Reading an antibody interface on RPABC1

The target is RPABC1, a shared subunit of RNA polymerases I, II and III.

Target sequence: MDDEEETYRLWKIRKTIMQLCHDRGYLVTQDELDQTLEEFKAQFGDKPSEGRPRRTDLTVLVAHNDDPTDQMFVFFPGGCPAGA

Starting antibody Fv: VH: EVQLQQSGPELVQPGASVKISCKTSGYTFTRSIMHWVKQSHGKSLEWIGGINPKNDVTSYKQSFKDKATLTVDKSSSTAYMELNSLTSEDSAVYYCATSSLRYWGQGTLVTVSA VL: DILLTQSPAILSVSPGERVSFSCRASQSVSVFLHWFQQRINGSPRLLIEYTSDSMSGIPSRFSGSGSGTDFTLTINSVESEDIADYYCQQTSGSSYTFGSGTKLEIK

Here is the predicted structure of the unmutated complex.
């Protein structure tokens, strides 16, 4: 897998999940919703074949707008180490 | 509202240098790469290079490595491009753009006249 | 260097017509192909990123498609405000390139 395409895929998945969380009433900052691929690379890295990003770095805790005790961890498990 | 305000037009002699500024507001300056783009009259757009304001790391198109120098001033949220050893082929409109080219400056016309 | 070839150089159409802009890459750019509009005396405006993802505030009449080496920008019903130059741009790898552009005219 090309690191460039895998980085793009990780960014799109994370962005989509952030949008879903927001649509379901969870607090997601506008910065998270509007993050560009360049910004994702700068924050998390662009070499998945070298373990950058580390998948734990992508993890986010979101809280519900209406009930801050209603919280959810969003994980991005590492699928590529097993099959890469 | 994100704004990129470039310095005004430059009329310069061949062999001189020019430094174009791109003052930003409405977003976190260090978050996004600042890109620079050349557009010669009647021609397409040409990427010059980019600079990461967080760490000053630059990337240049090979043909511009000896022509352009990109810098930033974080304290004023301003990016700069210096063009050296100007020739008539450097006459163009130059743009700054950021956030994966979502936001563009208004352009700076550089005219190199004999 | 990845060359982006846009054709035709000029499209001349009537209002309400469907128009398509072609962009061909000299090698695969995967999905990393984007479309810009530039009106006279204006700065470029990003319309479509990553082949088909429309930017916020772009009229729904604009759409993008393609993959690999062949890409299309489509306006399904041209309006007079769409008079502009249109450029494709690729961001695969470390060096970005723009296509030569297609000028849209309203006759």

Residues are numbered sequentially along each chain. All structures and binding effects here come from computation, and none is measured at the bench.

The starting design sits mainly against target helices. Heavy-chain Arg31 forms salt bridges with target Asp31 and Glu39, Ser32 and His35 hydrogen-bond to target Glu39 and Glu38 respectively, and CDR-H3 rests on target loop residue Thr36. Light-chain Val31, Phe32 and Tyr50 surround target Tyr8, while CDR-L3 reaches target Glu4 and Glu38. Each round edits the reference, the best design so far.

Round 1. Problem: What follows from heavy-chain Ser100Gly with light-chain Tyr50Leu? Solution: The pair is predicted to diminish binding. Gly100 gives up serine's packing on target Thr36. Leu50 keeps target Tyr8 and Trp11 but loses Leu37, which light-chain Phe32 picks up. Both side chains shrink, so reduced packing is a plausible cause. The reference stays.

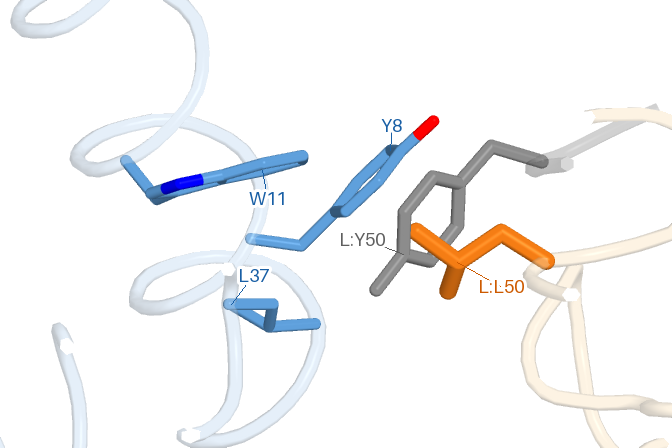
Light-chain Tyr50Leu beside target Tyr8, Trp11 and Leu37, with the old side chain gray, the new one orange and target residues blue. These views use one predicted model apiece and draw its polar contacts as dashes; the text counts only contacts that most of the models share.

Round 2. Problem: How do heavy-chain Arg31Lys and light-chain Ser92Arg fare? Solution: The calculation favors them, and both carry forward. Lys31 retains the salt bridges to target Asp31 and Glu39, though it loses a backbone hydrogen bond. In CDR-L3, Arg92 replaces a hydrogen bond to target Glu4 with salt bridges to Asp2 and Glu4. A long, positive side chain seems suited to that acidic patch, but neither edit is tested alone.

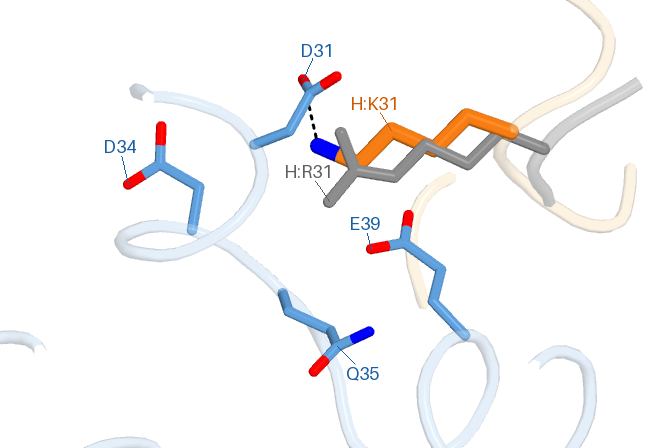
Heavy-chain Arg31Lys with target Asp31, Asp34, Gln35 and Glu39.

Round 3. Problem: What happens with heavy-chain Arg102Lys and light-chain Phe32Gly? Solution: Predicted binding diminishes sharply, and the variant cannot be placed reliably. In the reference, Arg102 lies against target Thr36, and the Phe32 ring covers target Glu4, Glu5 and Tyr8. Deleting that ring could leave a gap, although without a dependable structure this is conjecture.

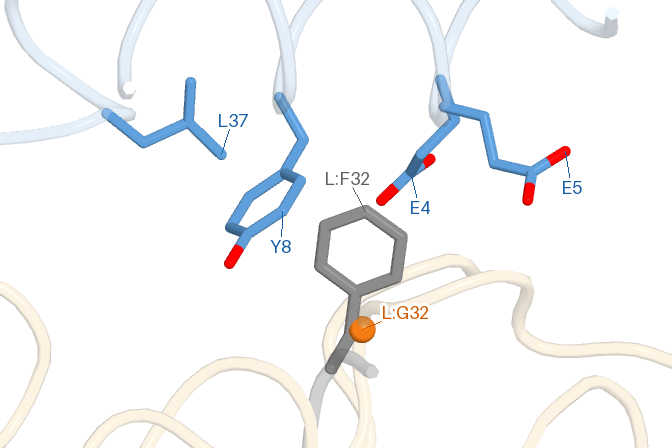
Light-chain Phe32Gly with target Glu4, Glu5, Tyr8 and Leu37.

Round 4. Problem: Where do light-chain Val31Gly, Tyr50Leu, Thr91His and Arg92Phe lead? Solution: The calculation strongly disfavors the set and leaves its position uncertain. Val31 and Tyr50 both contact target Tyr8 in the reference, and both become smaller. Phenylalanine cannot reproduce the Arg92 salt bridges, while Thr91 only grazes target Glu4 to begin with. Losses of packing and charge pairing may add up.

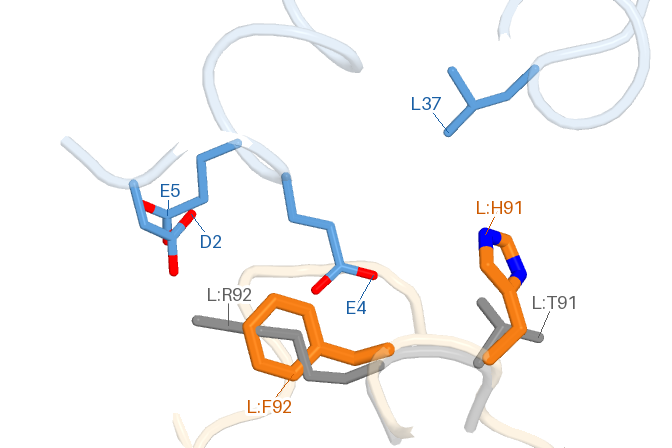
Light-chain Arg92Phe and Thr91His near target Asp2, Glu4, Glu5 and Leu37, with the variant laid onto the earlier design's pose.

Round 5. Problem: What is the effect of light-chain Phe32Leu and Tyr96Arg? Solution: These edits are predicted to diminish binding. Leu32 still meets target Glu4 and Tyr8 but no longer Glu5. Arg96 turns a hydrogen bond with target Glu38 into a salt bridge. The new charge pair may not repay the loss of an aromatic ring, or may bring costs of its own.

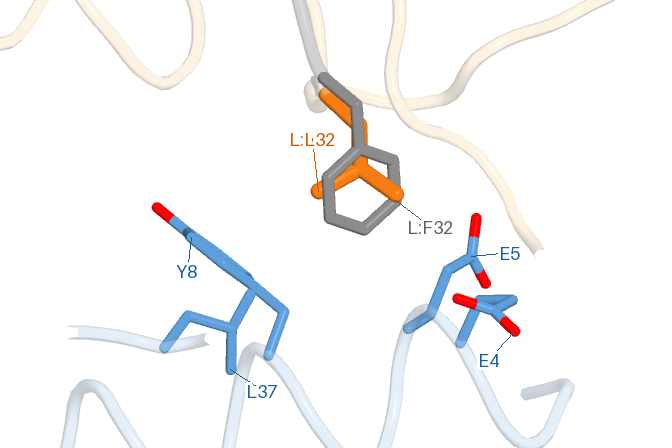
Light-chain Phe32Leu with target Glu4, Glu5, Tyr8 and Leu37.

Round 6. Problem: What comes of heavy-chain Lys31Ser, Asn52Asp and Arg102Lys, plus light-chain Arg92Ser? Solution: The combination is disfavored by the calculation. The short, neutral serines lose the salt bridges to target Asp31, Glu39, Asp2 and Glu4, a likely cost. Lys102 leaves target Thr36 and only brushes Asp34. Position 52 makes no lasting contact in either form.

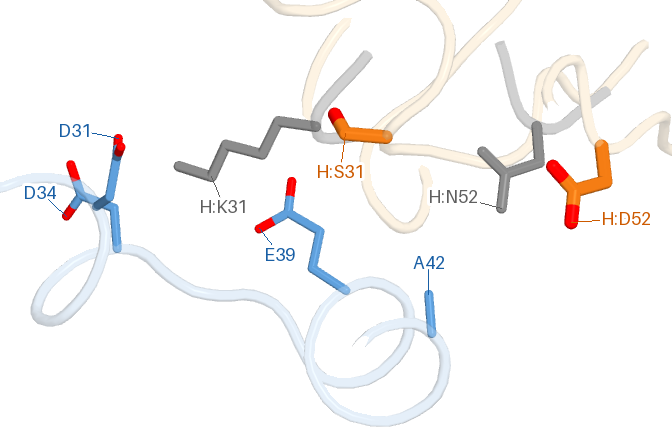
Heavy-chain Lys31Ser and Asn52Asp with target Asp31, Asp34, Glu39 and Ala42.

Round 7. Problem: How does heavy-chain Lys31Ser do alongside light-chain Met55Leu? Solution: Binding is predicted to diminish. Ser31 gives up both salt bridges and hardly reaches target Glu39, although heavy-chain His35 gains packing on target Glu38. Neither Met55 nor Leu55 steadily touches the target, so the likelier explanation is that serine offers nothing to replace lysine's contacts.

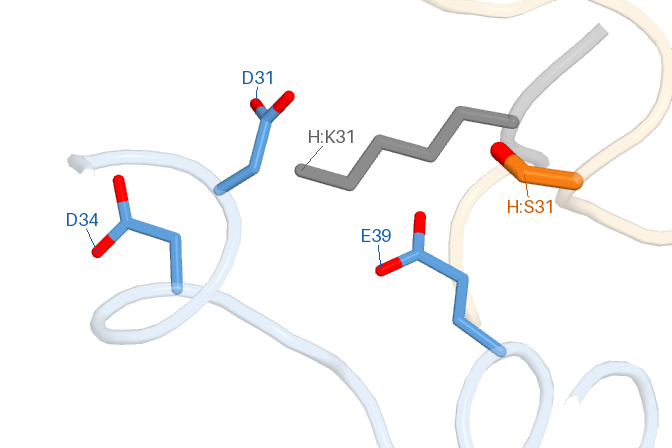
Heavy-chain Lys31Ser with target Asp31, Asp34 and Glu39.

Round 8. Problem: What results from heavy-chain Ile33Asn and Ser100His with light-chain Glu49Ser and Thr91His? Solution: The calculation disfavors them by a wide margin. Asn33 gains a hydrogen bond to target Glu38, but His100 loses target Thr36, and heavy-chain Lys31 loses its salt bridge to target Glu39. Framework position 49 stays out of steady contact. Both histidines skim target Glu38, so their bulk might disturb the fit there.

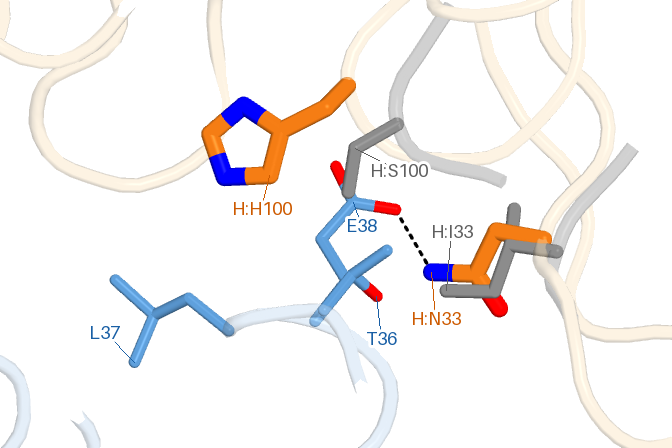
Heavy-chain Ser100His and Ile33Asn with target Thr36, Leu37 and Glu38.

Round 9. Problem: What do heavy-chain Ser100Asp and light-chain Gly93Asn bring? Solution: They are predicted to boost binding, and both enter the reference. Asp100 hydrogen-bonds to target Thr36 and the backbone of Leu37 and Glu38. Backbone amides near a helix's start are good partners for a carboxylate, which may offset the nearby negative charge of Glu38. Asn93 restores a backbone hydrogen bond to target Glu4 that Gly93 makes in the starting design but not in the outgoing reference. Either edit could contribute.

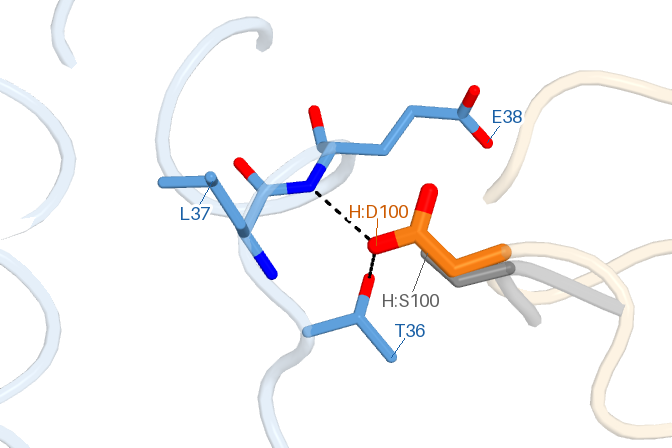
Heavy-chain Ser100Asp with target Thr36, Leu37 and Glu38.

Round 10. Problem: How do heavy-chain Ser32Tyr and light-chain Ser94Lys compare with the reference? Solution: The calculation disfavors this pair. Tyr32 loses serine's hydrogen bond to target Glu39. Heavy-chain His35 also loses its bond to target Glu38, and Asp100 lets go of target Thr36. Position 94 stays marginal to target Glu4, suggesting that the large ring unsettles a snug polar site.

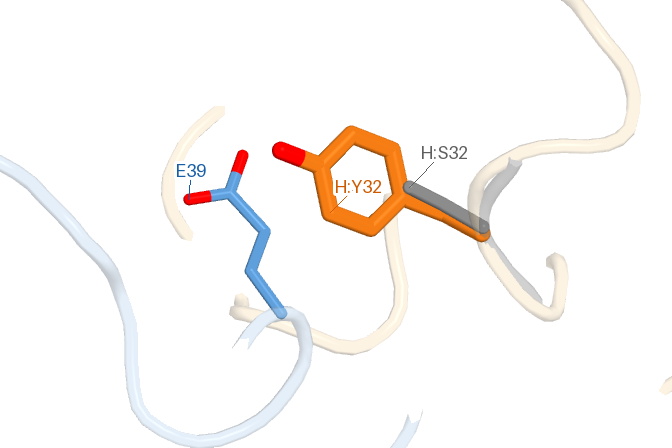
Heavy-chain Ser32Tyr beside target Glu39, with the old binder laid onto the new pose.

Round 11. Problem: What about light-chain Tyr50Val and Ser94Gly? Solution: A steep fall in binding is predicted, with no trustworthy placement. In the reference, Tyr50 spans target Tyr8, Trp11 and Leu37, whereas Ser94 scarcely meets target Glu4. Valine is probably too short to cover that hydrophobic surface, though glycine could also loosen CDR-L3.

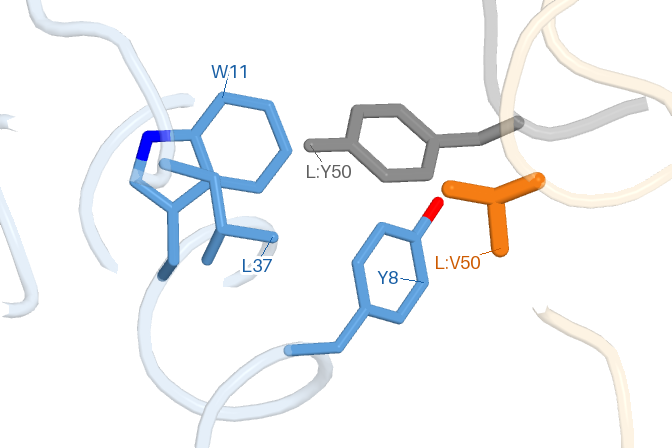
Light-chain Tyr50Val with target Tyr8, Trp11 and Leu37.

Round 12. Problem: What do light-chain Val31Tyr and Tyr50Phe do? Solution: Together they diminish predicted binding. Tyr31 still lies against target Tyr8, and Phe50 keeps target Tyr8, Trp11 and Leu37, so the edited residues' contacts do not explain the result. Light-chain Arg92 loses its salt bridge to target Glu4, which hints at an indirect shift.

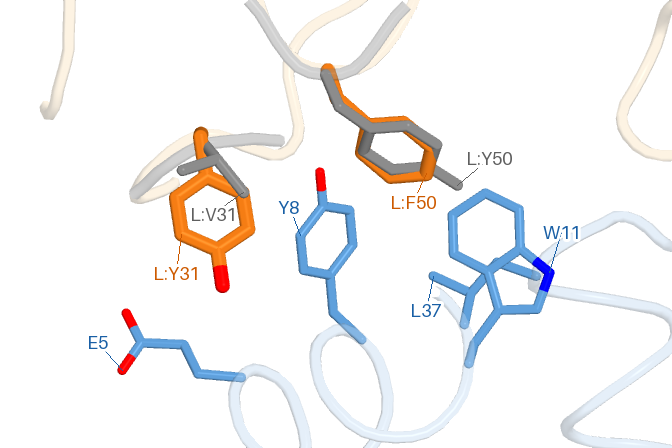
Light-chain Tyr50Phe and Val31Tyr with target Glu5, Tyr8, Trp11 and Leu37.

Round 13. Problem: What happens when heavy-chain Lys31Arg and Asp100Ser restore the starting residues? Solution: Predicted binding is essentially unchanged, and the reference stays. Arg31 keeps both salt bridges and regains packing and a backbone hydrogen bond with target Asp31. Ser100 retains only packing on target Thr36. The effects may cancel, or both may be small.

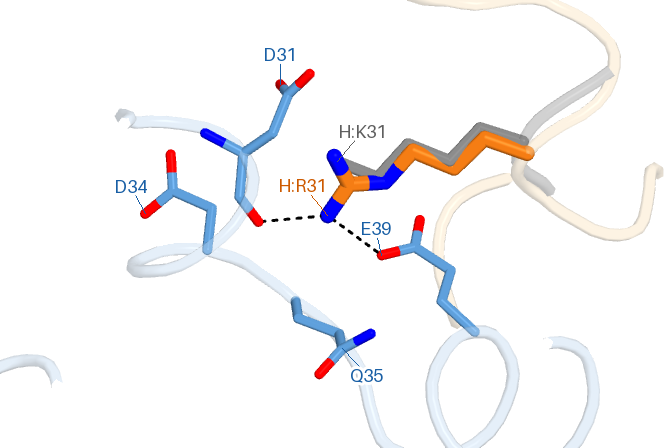
Heavy-chain Lys31Arg with target Asp31, Asp34, Gln35 and Glu39.

Round 14. Problem: How do heavy-chain Lys31Ile and Ile33Pro fare with light-chain Thr91Asp and Tyr96Lys? Solution: The set is favored by the calculation, and all four carry forward. Ile31 trades salt bridges for packing on target Asp31, Pro33 keeps contact with target Glu38, and Asp91 and Lys96 remain peripheral. Heavy-chain Thr28 and Ser99 gain hydrogen bonds to target Asp31 and Thr36 respectively, while Asp100 loses its bond to Thr36 and Arg102 its packing there. The heavy-chain loops may settle into a better fit, but no single edit can be credited.

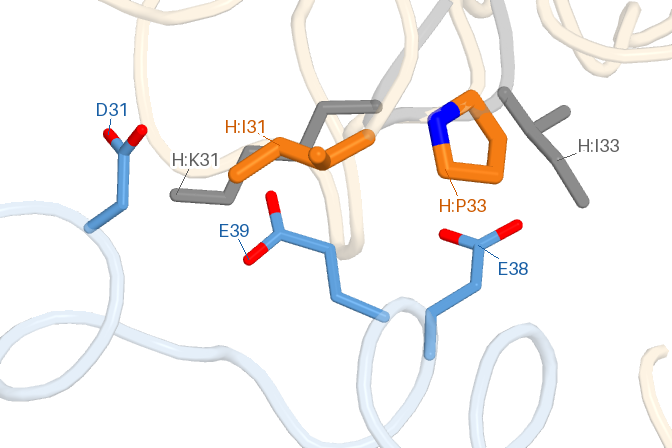
Heavy-chain Lys31Ile and Ile33Pro with target Asp31, Glu38 and Glu39.

Round 15. Problem: What follows from heavy-chain Pro33Val and Arg102Asn with light-chain Asp91Thr and Asn93Ser? Solution: These are predicted to diminish binding greatly. Val33 still packs against target Glu38, and Asn102 removes a positive charge near target Lys15. However, Thr91 and Ser93 have no steady contact with target Glu4, and heavy-chain Ser99 loses its hydrogen bonds to target Thr36 and Glu39. Altered loop shape is one possible cause.

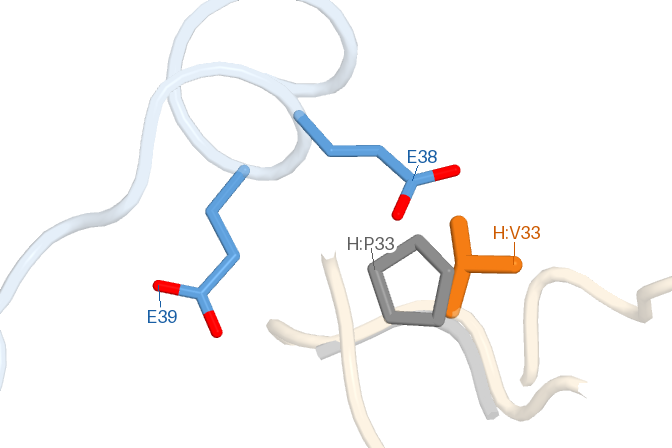
Heavy-chain Pro33Val with target Glu38 and Glu39.

The best design is the one from round 14. The calculation strongly favors it over the start, with moderate confidence in its interface.

Final sequence: VH: EVQLQQSGPELVQPGASVKISCKTSGYTFTISPMHWVKQSHGKSLEWIGGINPKNDVTSYKQSFKDKATLTVDKSSSTAYMELNSLTSEDSAVYYCATSDLRYWGQGTLVTVSA VL: DILLTQSPAILSVSPGERVSFSCRASQSVSVFLHWFQQRINGSPRLLIEYTSDSMSGIPSRFSGSGSGTDFTLTINSVESEDIADYYCQQDRNSSKTFGSGTKLEIK

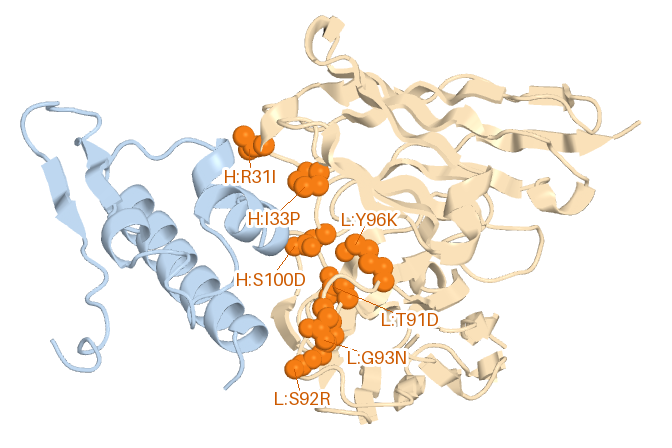
The final complex, with the target pale blue, the binder pale orange and side chains that differ from the start as orange spheres.

On the light chain, the predictions favor Phe32 and Tyr50, with Val31 beside them, covering the target surface formed by Tyr8, Trp11 and Leu37. They also favor positive Arg92 facing target Asp2, Glu4 and Glu5, with the Asn93 backbone bonded to Glu4. Light-chain Ser30 and Asp53 pair with target Glu5 and Lys12 in the final model.

On the heavy chain, they favor compact hydrogen-bonding residues around target Thr36, Glu38 and Glu39: Ser32, His35, Ser99, and aspartate or serine at 100. Pro33 packs alongside. Position 31 appears to need a side chain that engages target Asp31, whether through charge or through isoleucine's packing.

The predictions argue against shrinking the light-chain aromatics, removing Arg92, putting serine at heavy-chain 31, or placing rings at heavy-chain 32 or 100. Because every round combines edits, these preferences remain inferences.